The nanobody in this study covers a largely helical surface of the N-terminal SAM-like domain of a Bacillus phage integrase family protein, where nonpolar side chains lie beside acidic ones. Structures and outcomes are all computed, so every change in binding is a prediction rather than a measurement.

Target sequence: MNFKTWLKNEGKREQTIQVYVRSVRQFMEWLQISHERNWNPDEISAKVIHEWIHHMQTIEKVAKPTINKRIASLKVYWSYLIEQCISQPKNGSFQS

Starting nanobody: QVQLVESGGGLVQPGGSLRLSCAASRSVSILPYVGWYRQAPGKERESVASHRLFRAPKYADSVKGRFTISRDNAKNTVYLQMNSLKPEDTAVYYCTTVILGLNRRSWGQGTQVTVSS

Predicted structure:
């Protein structure tokens, strides 16, 4: 199940979905440019998040409420990724 | 990619305590999710406790107030403190995490807990 579909199933409105999807894309693009890496959710640290906040504040001059919404969008995306791992039938069981 | 090794199980009397340990091959401070499951003979594996980074721990109703999940960054270990143990807590206990990039869970080998007079 993709992120947009999952957000719809969580009862999010279309405008909110677009903000979440856009914010996650913005982070992935920044990470690729600034760290010369492809997205890997298992390698994202608090330090990397703070670097993105600093970049948005000082280089892009993004308003604080917008920064907060973008960070909240990453937290929602992480929840989505965790739920996909946990909800799979028999994923990681001893018989698999 | 993440190896997990449980220890600390054993035989204990009803009302007793045990602390289970789960050593991880990656830093426990960055694992997005850690959990403890248990499986009693003839039963399905069930969630006991879990902790997502930056969120409150969650517990099964049957263990609330008796069990506590925690992370010790200095020892790179996840704990399950089990107090006021009951015979129905008898099971093999498994530590688990997720690998988000692979859309998978990783499990330890399990440690036996037996609560008996």
């Amino acid at each position: 199940m993709n992120f947009k579909t999952w957000l719809k199933n969580e009862g999010k409105r279309e405008q909110t979905i677009q903000v979440y999807v856009r914010s996650v894309r913005q982070f992935m693009e920044w990470l690729q440019i600034s760290h010369e890496r492809n997205w890997n959710p298992d390698e994202i640290s608090a330090k990397v998040i703070h670097e993105w906040i600093h970049h948005m504040q000082t280089i892009e001059k993004v308003a604080k409420p917008t920064i907060n919404k973008r960070i909240a969008s990453l937290k929602v995306y992480w929840s989505y990724l965790i739920e996909q791992c946990i909800s799979q039938p028999k994923n990681g069981s001893f018989q698999s | 990619q993440v190896q997990l090794v449980e220890s600390g199980g054993g035989l204990v009397q009803p009302g007793g305590s045990l602390r289970l340990s789960c050593a991880a091959s990656r830093s426990v401070s960055i694992l997005p999710y850690v959990g403890w499951y248990r499986q009693a003979p003839g039963k399905e594996r069930e969630s006991v406790a879990s902790h997502r980074l930056f969120r409150a721990p969650k517990y099964a109703d049957s263990v609330k107030g008796r069990f506590t999940i925690s992370r010790d960054n200095a020892k790179n270990t996840v704990y399950l403190q089990m107090n006021s143990l009951k015979p129905e807590d008898t099971a093999v206990y498994y530590c688990t995490t997720v690998i988000l990039g692979l859309n998978r869970r990783s499990w330890g080998q399990g440690t036996q807990v037996t609560v008996s007079s």

Numbering is sequential along each chain, not by an antibody scheme. Initially, the binder's Pro32, Tyr33 and Arg52 rest on target Ile82, and Arg52 also forms a salt bridge with target Glu83. The binder's CDR3 loop reaches from target Pro41 and Asp42 to Cys85 and beyond. Each mutant is built on the incumbent, the best design so far, and compared with it.

## Mutant 1

R104K comes out level with the starting design in the prediction and is not kept. The binder's arginine only grazes target Cys85 and Asn91, and lysine brushes Cys85 and Lys90. The replacement preserves the charge at an apparently peripheral position.

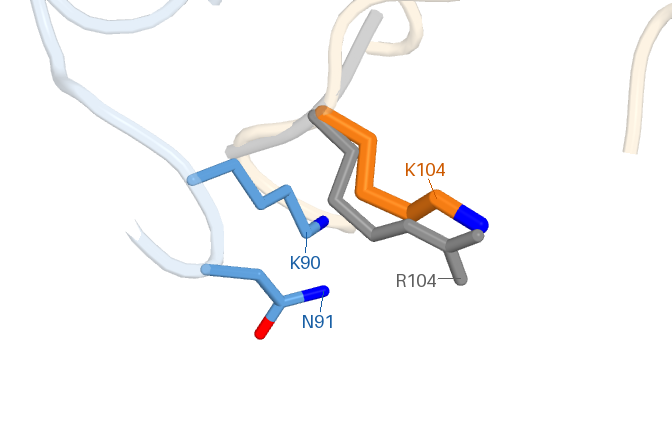
R104K near target Lys90 and Asn91, with the old side chain gray, the new one orange and target residues blue, as in all close-ups. Throughout, dashed lines are the polar contacts of just the one model drawn; the text counts only contacts that most of the models share.

## Mutant 2

V98W, N103I and R105H together fall far behind in the prediction. Before replacement, binder Val98 and Arg105 lie against target Cys85, while Asn103 hydrogen-bonds to Cys85, Gln88 and Asn91. The mutant yields no reliable pose. Tryptophan may crowd the site and isoleucine lacks side-chain hydrogen bonding, but the effects cannot be separated.

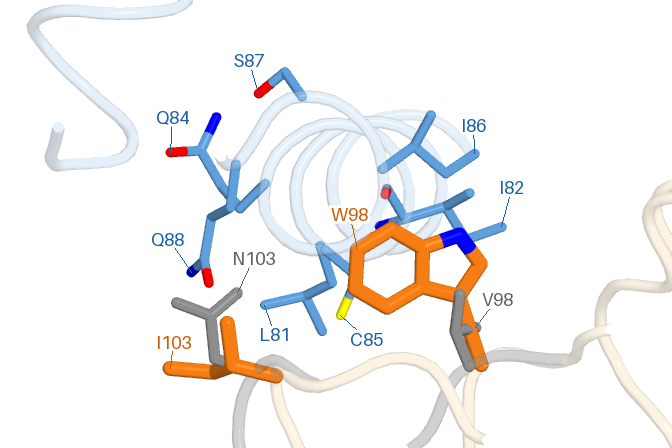
N103I and V98W, laid onto the earlier pose, near target Ile82, Cys85 and Gln88.

## Mutant 3

With L53F and N103R, the prediction is essentially unchanged, and the incumbent stays. Neither leucine nor phenylalanine at binder position 53 holds a steady contact. Arg103 gives up the asparagine's hydrogen bonds and merely skims the target, while binder Phe54 gains packing on target Lys75, possibly in compensation.

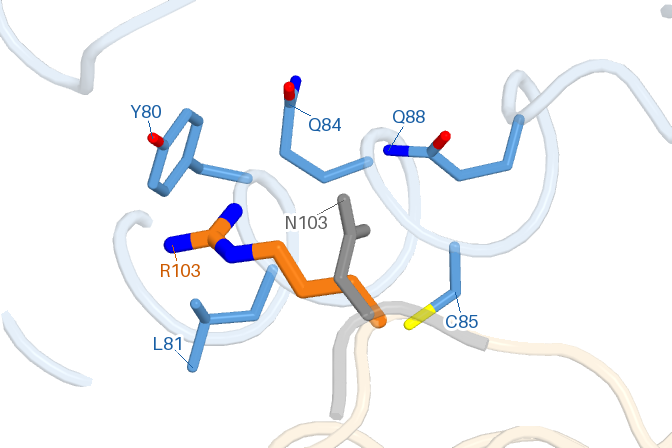
N103R beside target Tyr80, Gln84, Cys85 and Gln88.

## Mutant 4

L53F, F54M and R105Q come out ahead in the prediction, and all three pass into a new incumbent. Two previously unengaged CDR2 positions now meet the target: Phe53 lies on Ser45, Ala46, Ile49 and Trp78, and Met54 on Ile49, Leu74 and Lys75. Binder Arg55 gains a hydrogen bond to the target's Lys75 backbone. Gln105 keeps target Ile86 but releases Cys85, and binder Pro32 leaves Ile82.

Covering this mostly nonpolar patch plausibly explains the gain. Phe53 makes no steady contact in mutant 3, so it may need a flexible neighbour such as methionine, although no replacement is isolated.

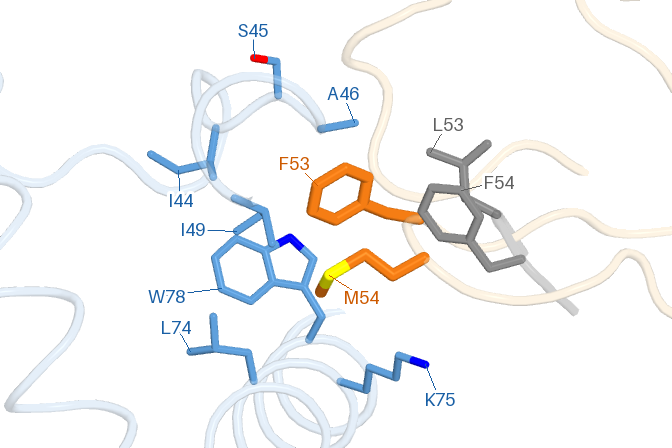
L53F and F54M with target Ala46, Ile49, Leu74, Lys75 and Trp78.

## Mutant 5

The prediction puts R26Q with Q105N far behind. Binder position 26 loses a faint contact with target Asp42, and the shorter Asn105 scarcely reaches target Ile86. Binder Phe53 also comes away from target Ser45, Ala46 and Ile49, suggesting that the cost extends beyond the replaced residues.

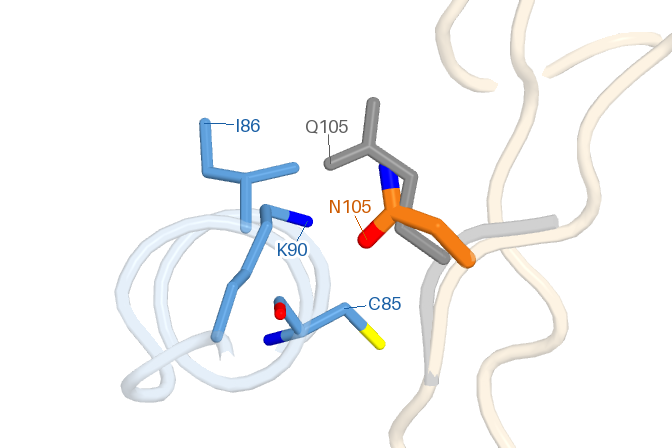
Q105N near target Cys85, Ile86 and Lys90.

## Mutant 6

L100Y lands far behind in the prediction. The binder's Leu100 nestles among target Pro41, Asp42, Leu81 and Ile82 and forms a backbone hydrogen bond to Asp42. With tyrosine, no dependable pose emerges. A rigid ring with a polar tip probably fits this largely nonpolar hollow poorly.

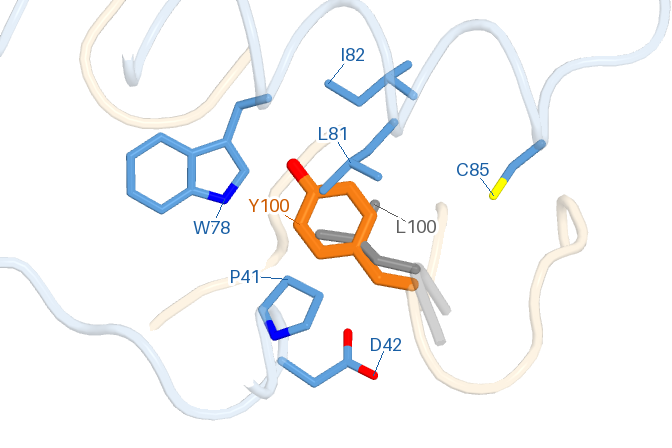
L100Y among target Pro41, Asp42, Leu81 and Ile82.

## Mutant 7

Combining R52H, L102Y and N103D leaves the design behind in the prediction. Binder His52 still rests on target Ile82, but arginine's salt bridge to Glu83 is gone. Position 102 stays unengaged and position 103 marginal. The missing charge pair is the likeliest cause, though the added aspartate may contribute.

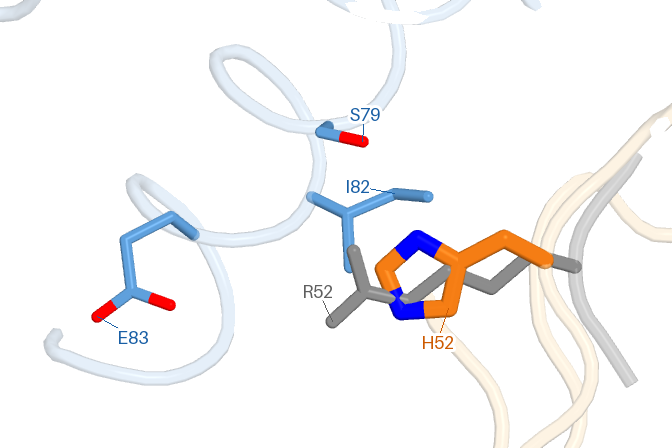
R52H beside target Ser79, Ile82 and Glu83.

## Mutant 8

F53Y, I99S and L100F come out behind in the prediction. Binder Tyr53 keeps target Ala46 and Trp78 but loses Ser45 and Ile49, and Arg55 loses its hydrogen bond to the Lys75 backbone. Position 99 remains peripheral. Phe100 adds contacts with target Trp78 and Cys85, so wider coverage there does not ensure a better overall prediction.

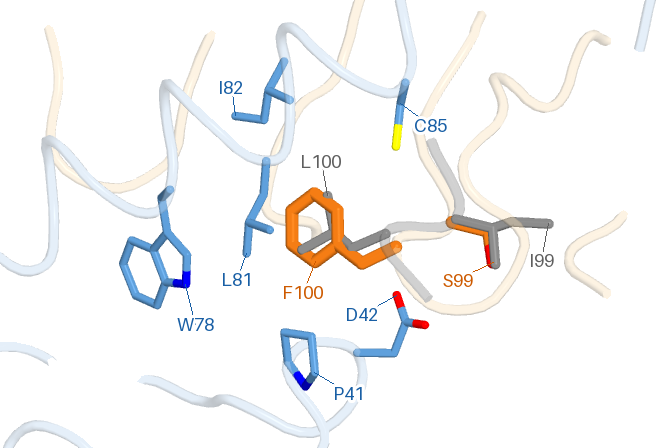
L100F and I99S near target Pro41, Asp42, Trp78 and Cys85.

## Mutant 9

For F53V, R55L and R104W, the prediction again falls behind the incumbent. Binder Val53 retains none of the phenylalanine's packing. Leu55 cannot reproduce arginine's hydrogen bonds to target Lys75 and Ser79, and Trp104 only brushes the surface. The weakened CDR2 contact is a reasonable explanation.

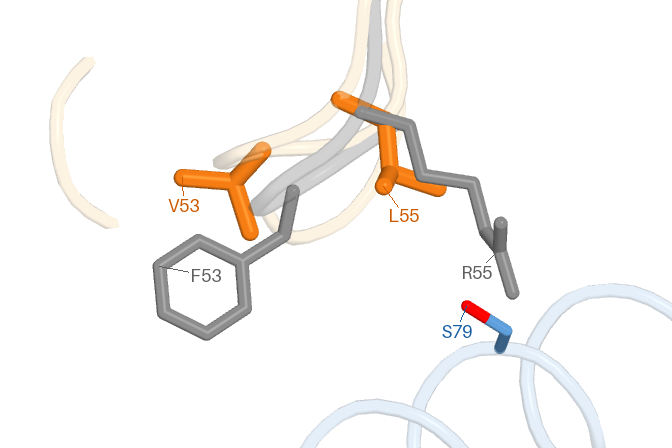
F53V and R55L near target Ser79, with the old binder laid onto the new pose.

## Mutant 10

The set F53W, M54Y and L100V finishes behind in the prediction. Binder Trp53 retains only target Ala46. Tyr54 trades Ile49 and Leu74 for Trp78 and hydrogen bonds to Lys75 and Ser79, while binder Arg55 loses hold of Lys75. Val100 keeps most of leucine's contacts. Larger CDR2 rings seem to match the nonpolar patch less well.

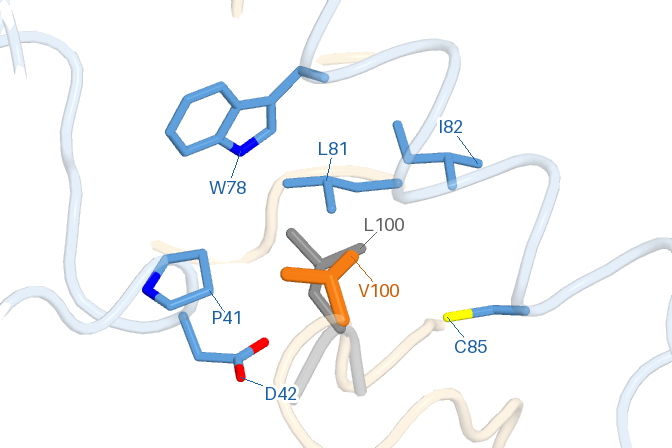
L100V among target Pro41, Leu81, Ile82 and Cys85.

## Mutant 11

V98L drops far behind in the prediction. Binder Leu98 extends valine's contact with target Cys85 to Ile82 and Ile86, but Phe53 loses target Ile49 and Leu100 loses packing on Asp42. The longer side chain may shift the binder's seating and disturb contacts elsewhere.

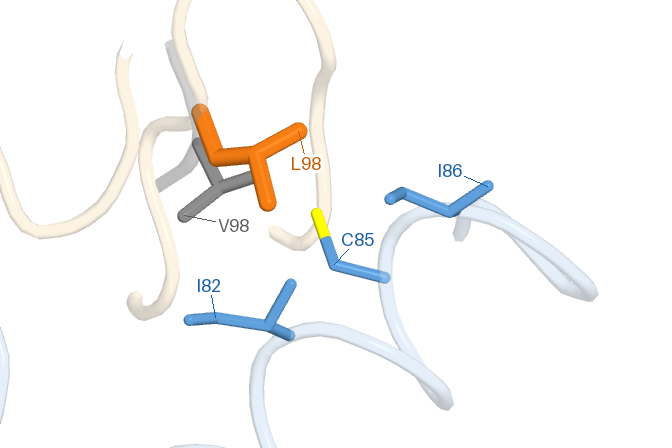
V98L against target Ile82, Cys85 and Ile86.

## Mutant 12

R52I, F53L and N103P come out far behind in the prediction, with no trustworthy pose. They remove the binder's charged partner for target Glu83 and the ring that covers Ile49 and Trp78, and proline constrains the CDR3 backbone. Any of these could contribute.

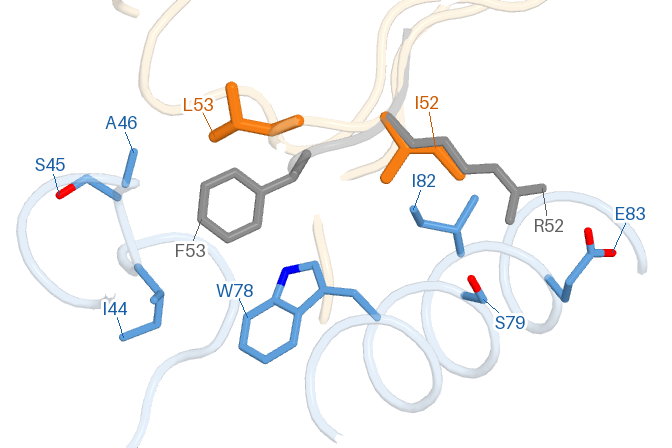
F53L and R52I, laid onto the earlier pose, near target Ala46, Trp78, Ile82 and Glu83.

## Mutant 13

N103R moves ahead in the prediction and becomes the incumbent. The binder's Asn103 by now only grazes target Gln84, Cys85 and Gln88, and arginine lightly touches Met1, Tyr80, Gln84 and Cys85. These faint contacts do not explain the gain. Unlike in mutant 3, however, the asparagine has no steady hydrogen bonds to lose.

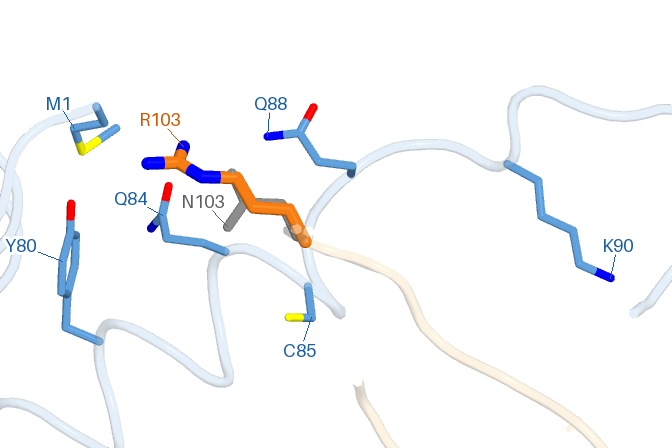
N103R near target Met1, Tyr80, Gln84 and Cys85.

## Mutant 14

The pair L100I and G101S comes out ahead in the prediction, and both are carried forward. Binder Ile100 keeps target Pro41 and Leu81 and the backbone hydrogen bond to Asp42, though it packs less widely than leucine. Ser101 preserves glycine's backbone bond to Asp42 and adds another through its hydroxyl. That bond is a plausible source of the gain, but neither replacement is tested alone.

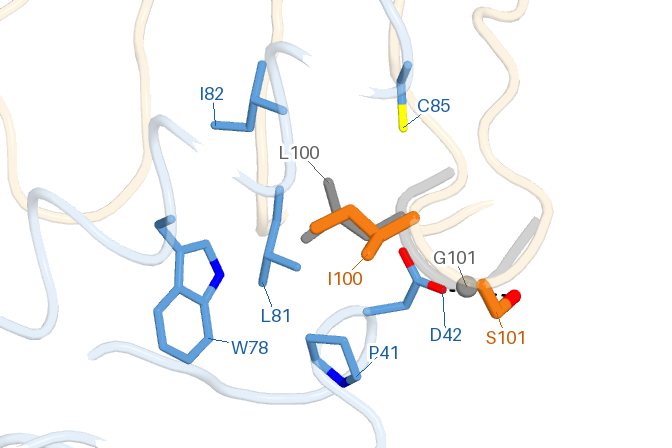
L100I and G101S beside target Pro41, Asp42 and Leu81.

## Mutant 15

F53H, I100F and R104K trail far behind in the prediction. Where binder Phe53 now spans target Ile44, Ser45, Ala46, Ile49 and Trp78, the more polar histidine just brushes Ala46. Binder Met54 loses target Leu74 and Trp78. Phe100 adds Trp78 and Ile82, and position 104 stays marginal. Loss of CDR2 packing probably dominates, although bulk at position 100 may also matter.

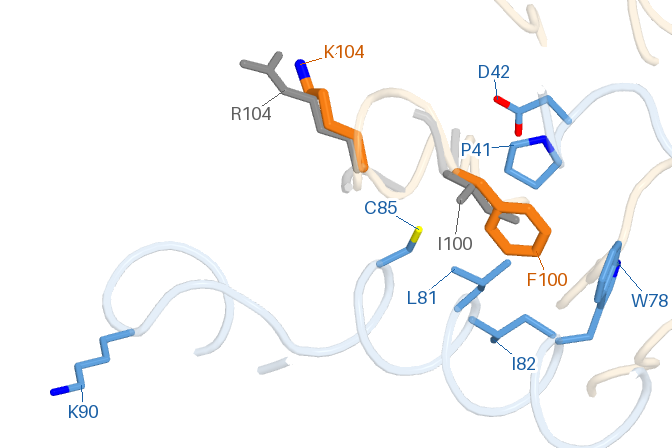
I100F and R104K near target Pro41, Trp78, Ile82 and Lys90.

## Mutant 16

The prediction places V98Q with S101N far behind, and no pose can be assigned with confidence. In the incumbent, Val98 lies on target Ile82 and Cys85, and Ser101 bonds to target Asp42. The longer amide side chains may suit neither the nonpolar contact nor the close hydrogen bonding.

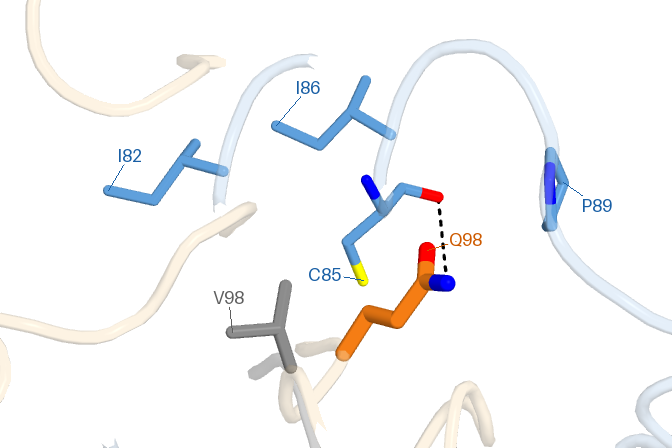
V98Q near target Ile82, Cys85 and Ile86.

## Mutant 17

S29T, M54Y and I99L end up far behind in the prediction. Binder Thr29 loses serine's packing and hydrogen bond at target Asp42, while position 99 stays peripheral. Tyr54 bonds to the target's Ser45 and Ala46 backbone but abandons Leu74 and Trp78, and Phe53 loses Ile44 and Ile49. As in mutant 10, tyrosine's new polar contacts apparently fail to offset the lost packing.

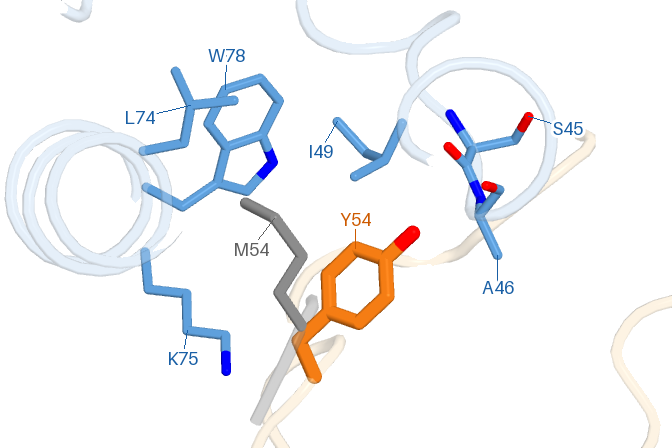
M54Y with target Ala46, Ile49, Leu74 and Trp78.

## The final design and the target's preferences

Mutant 14 is the best design overall. It carries L53F, F54M, L100I, G101S, N103R and R105Q, comes out far ahead of the start in the prediction, and has a confidently modelled interface.

Final sequence: QVQLVESGGGLVQPGGSLRLSCAASRSVSILPYVGWYRQAPGKERESVASHRFMRAPKYADSVKGRFTISRDNAKNTVYLQMNSLKPEDTAVYYCTTVIISLRRQSWGQGTQVTVSS

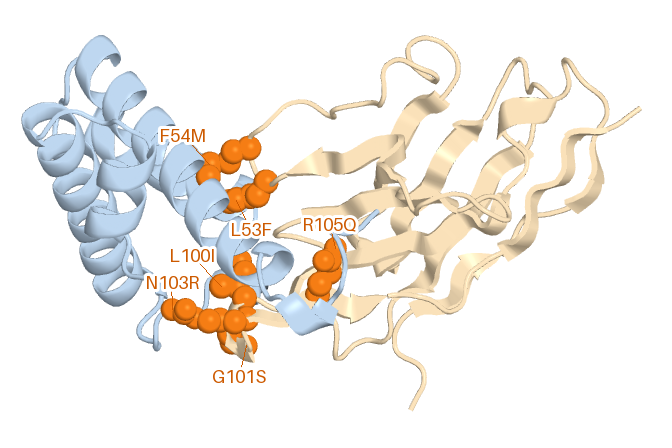
The final complex, with the target pale blue, the binder pale orange and side chains that differ from the start as orange spheres.

The predictions favor nonpolar coverage of target Ala46, Ile49, Leu74 and Trp78 by binder Phe53 and the flexible Met54. They favor arginines on either side, Arg52 pairing with target Glu83 and Arg55 hydrogen-bonding to Lys75 and Ser79. Binder Tyr33 and a compact Val98 cover the target's Ile82 region, while an aliphatic residue at position 100 meets Pro41 and Leu81. Small hydroxyl side chains, binder Ser29 and Ser101, engage target Asp42. Arginine is also favored at position 103 in this setting, for reasons the contacts leave open.

The predictions argue against larger residues at binder position 98, aromatic rings at 100, tyrosine at 54, further replacement of Phe53, and loss of the CDR2 arginines. Only V98L and L100Y are isolated among these, so the rest is inferred from combinations. Across the mutants, extra contacts at one position tend not to pay when the packing of Phe53 is lost.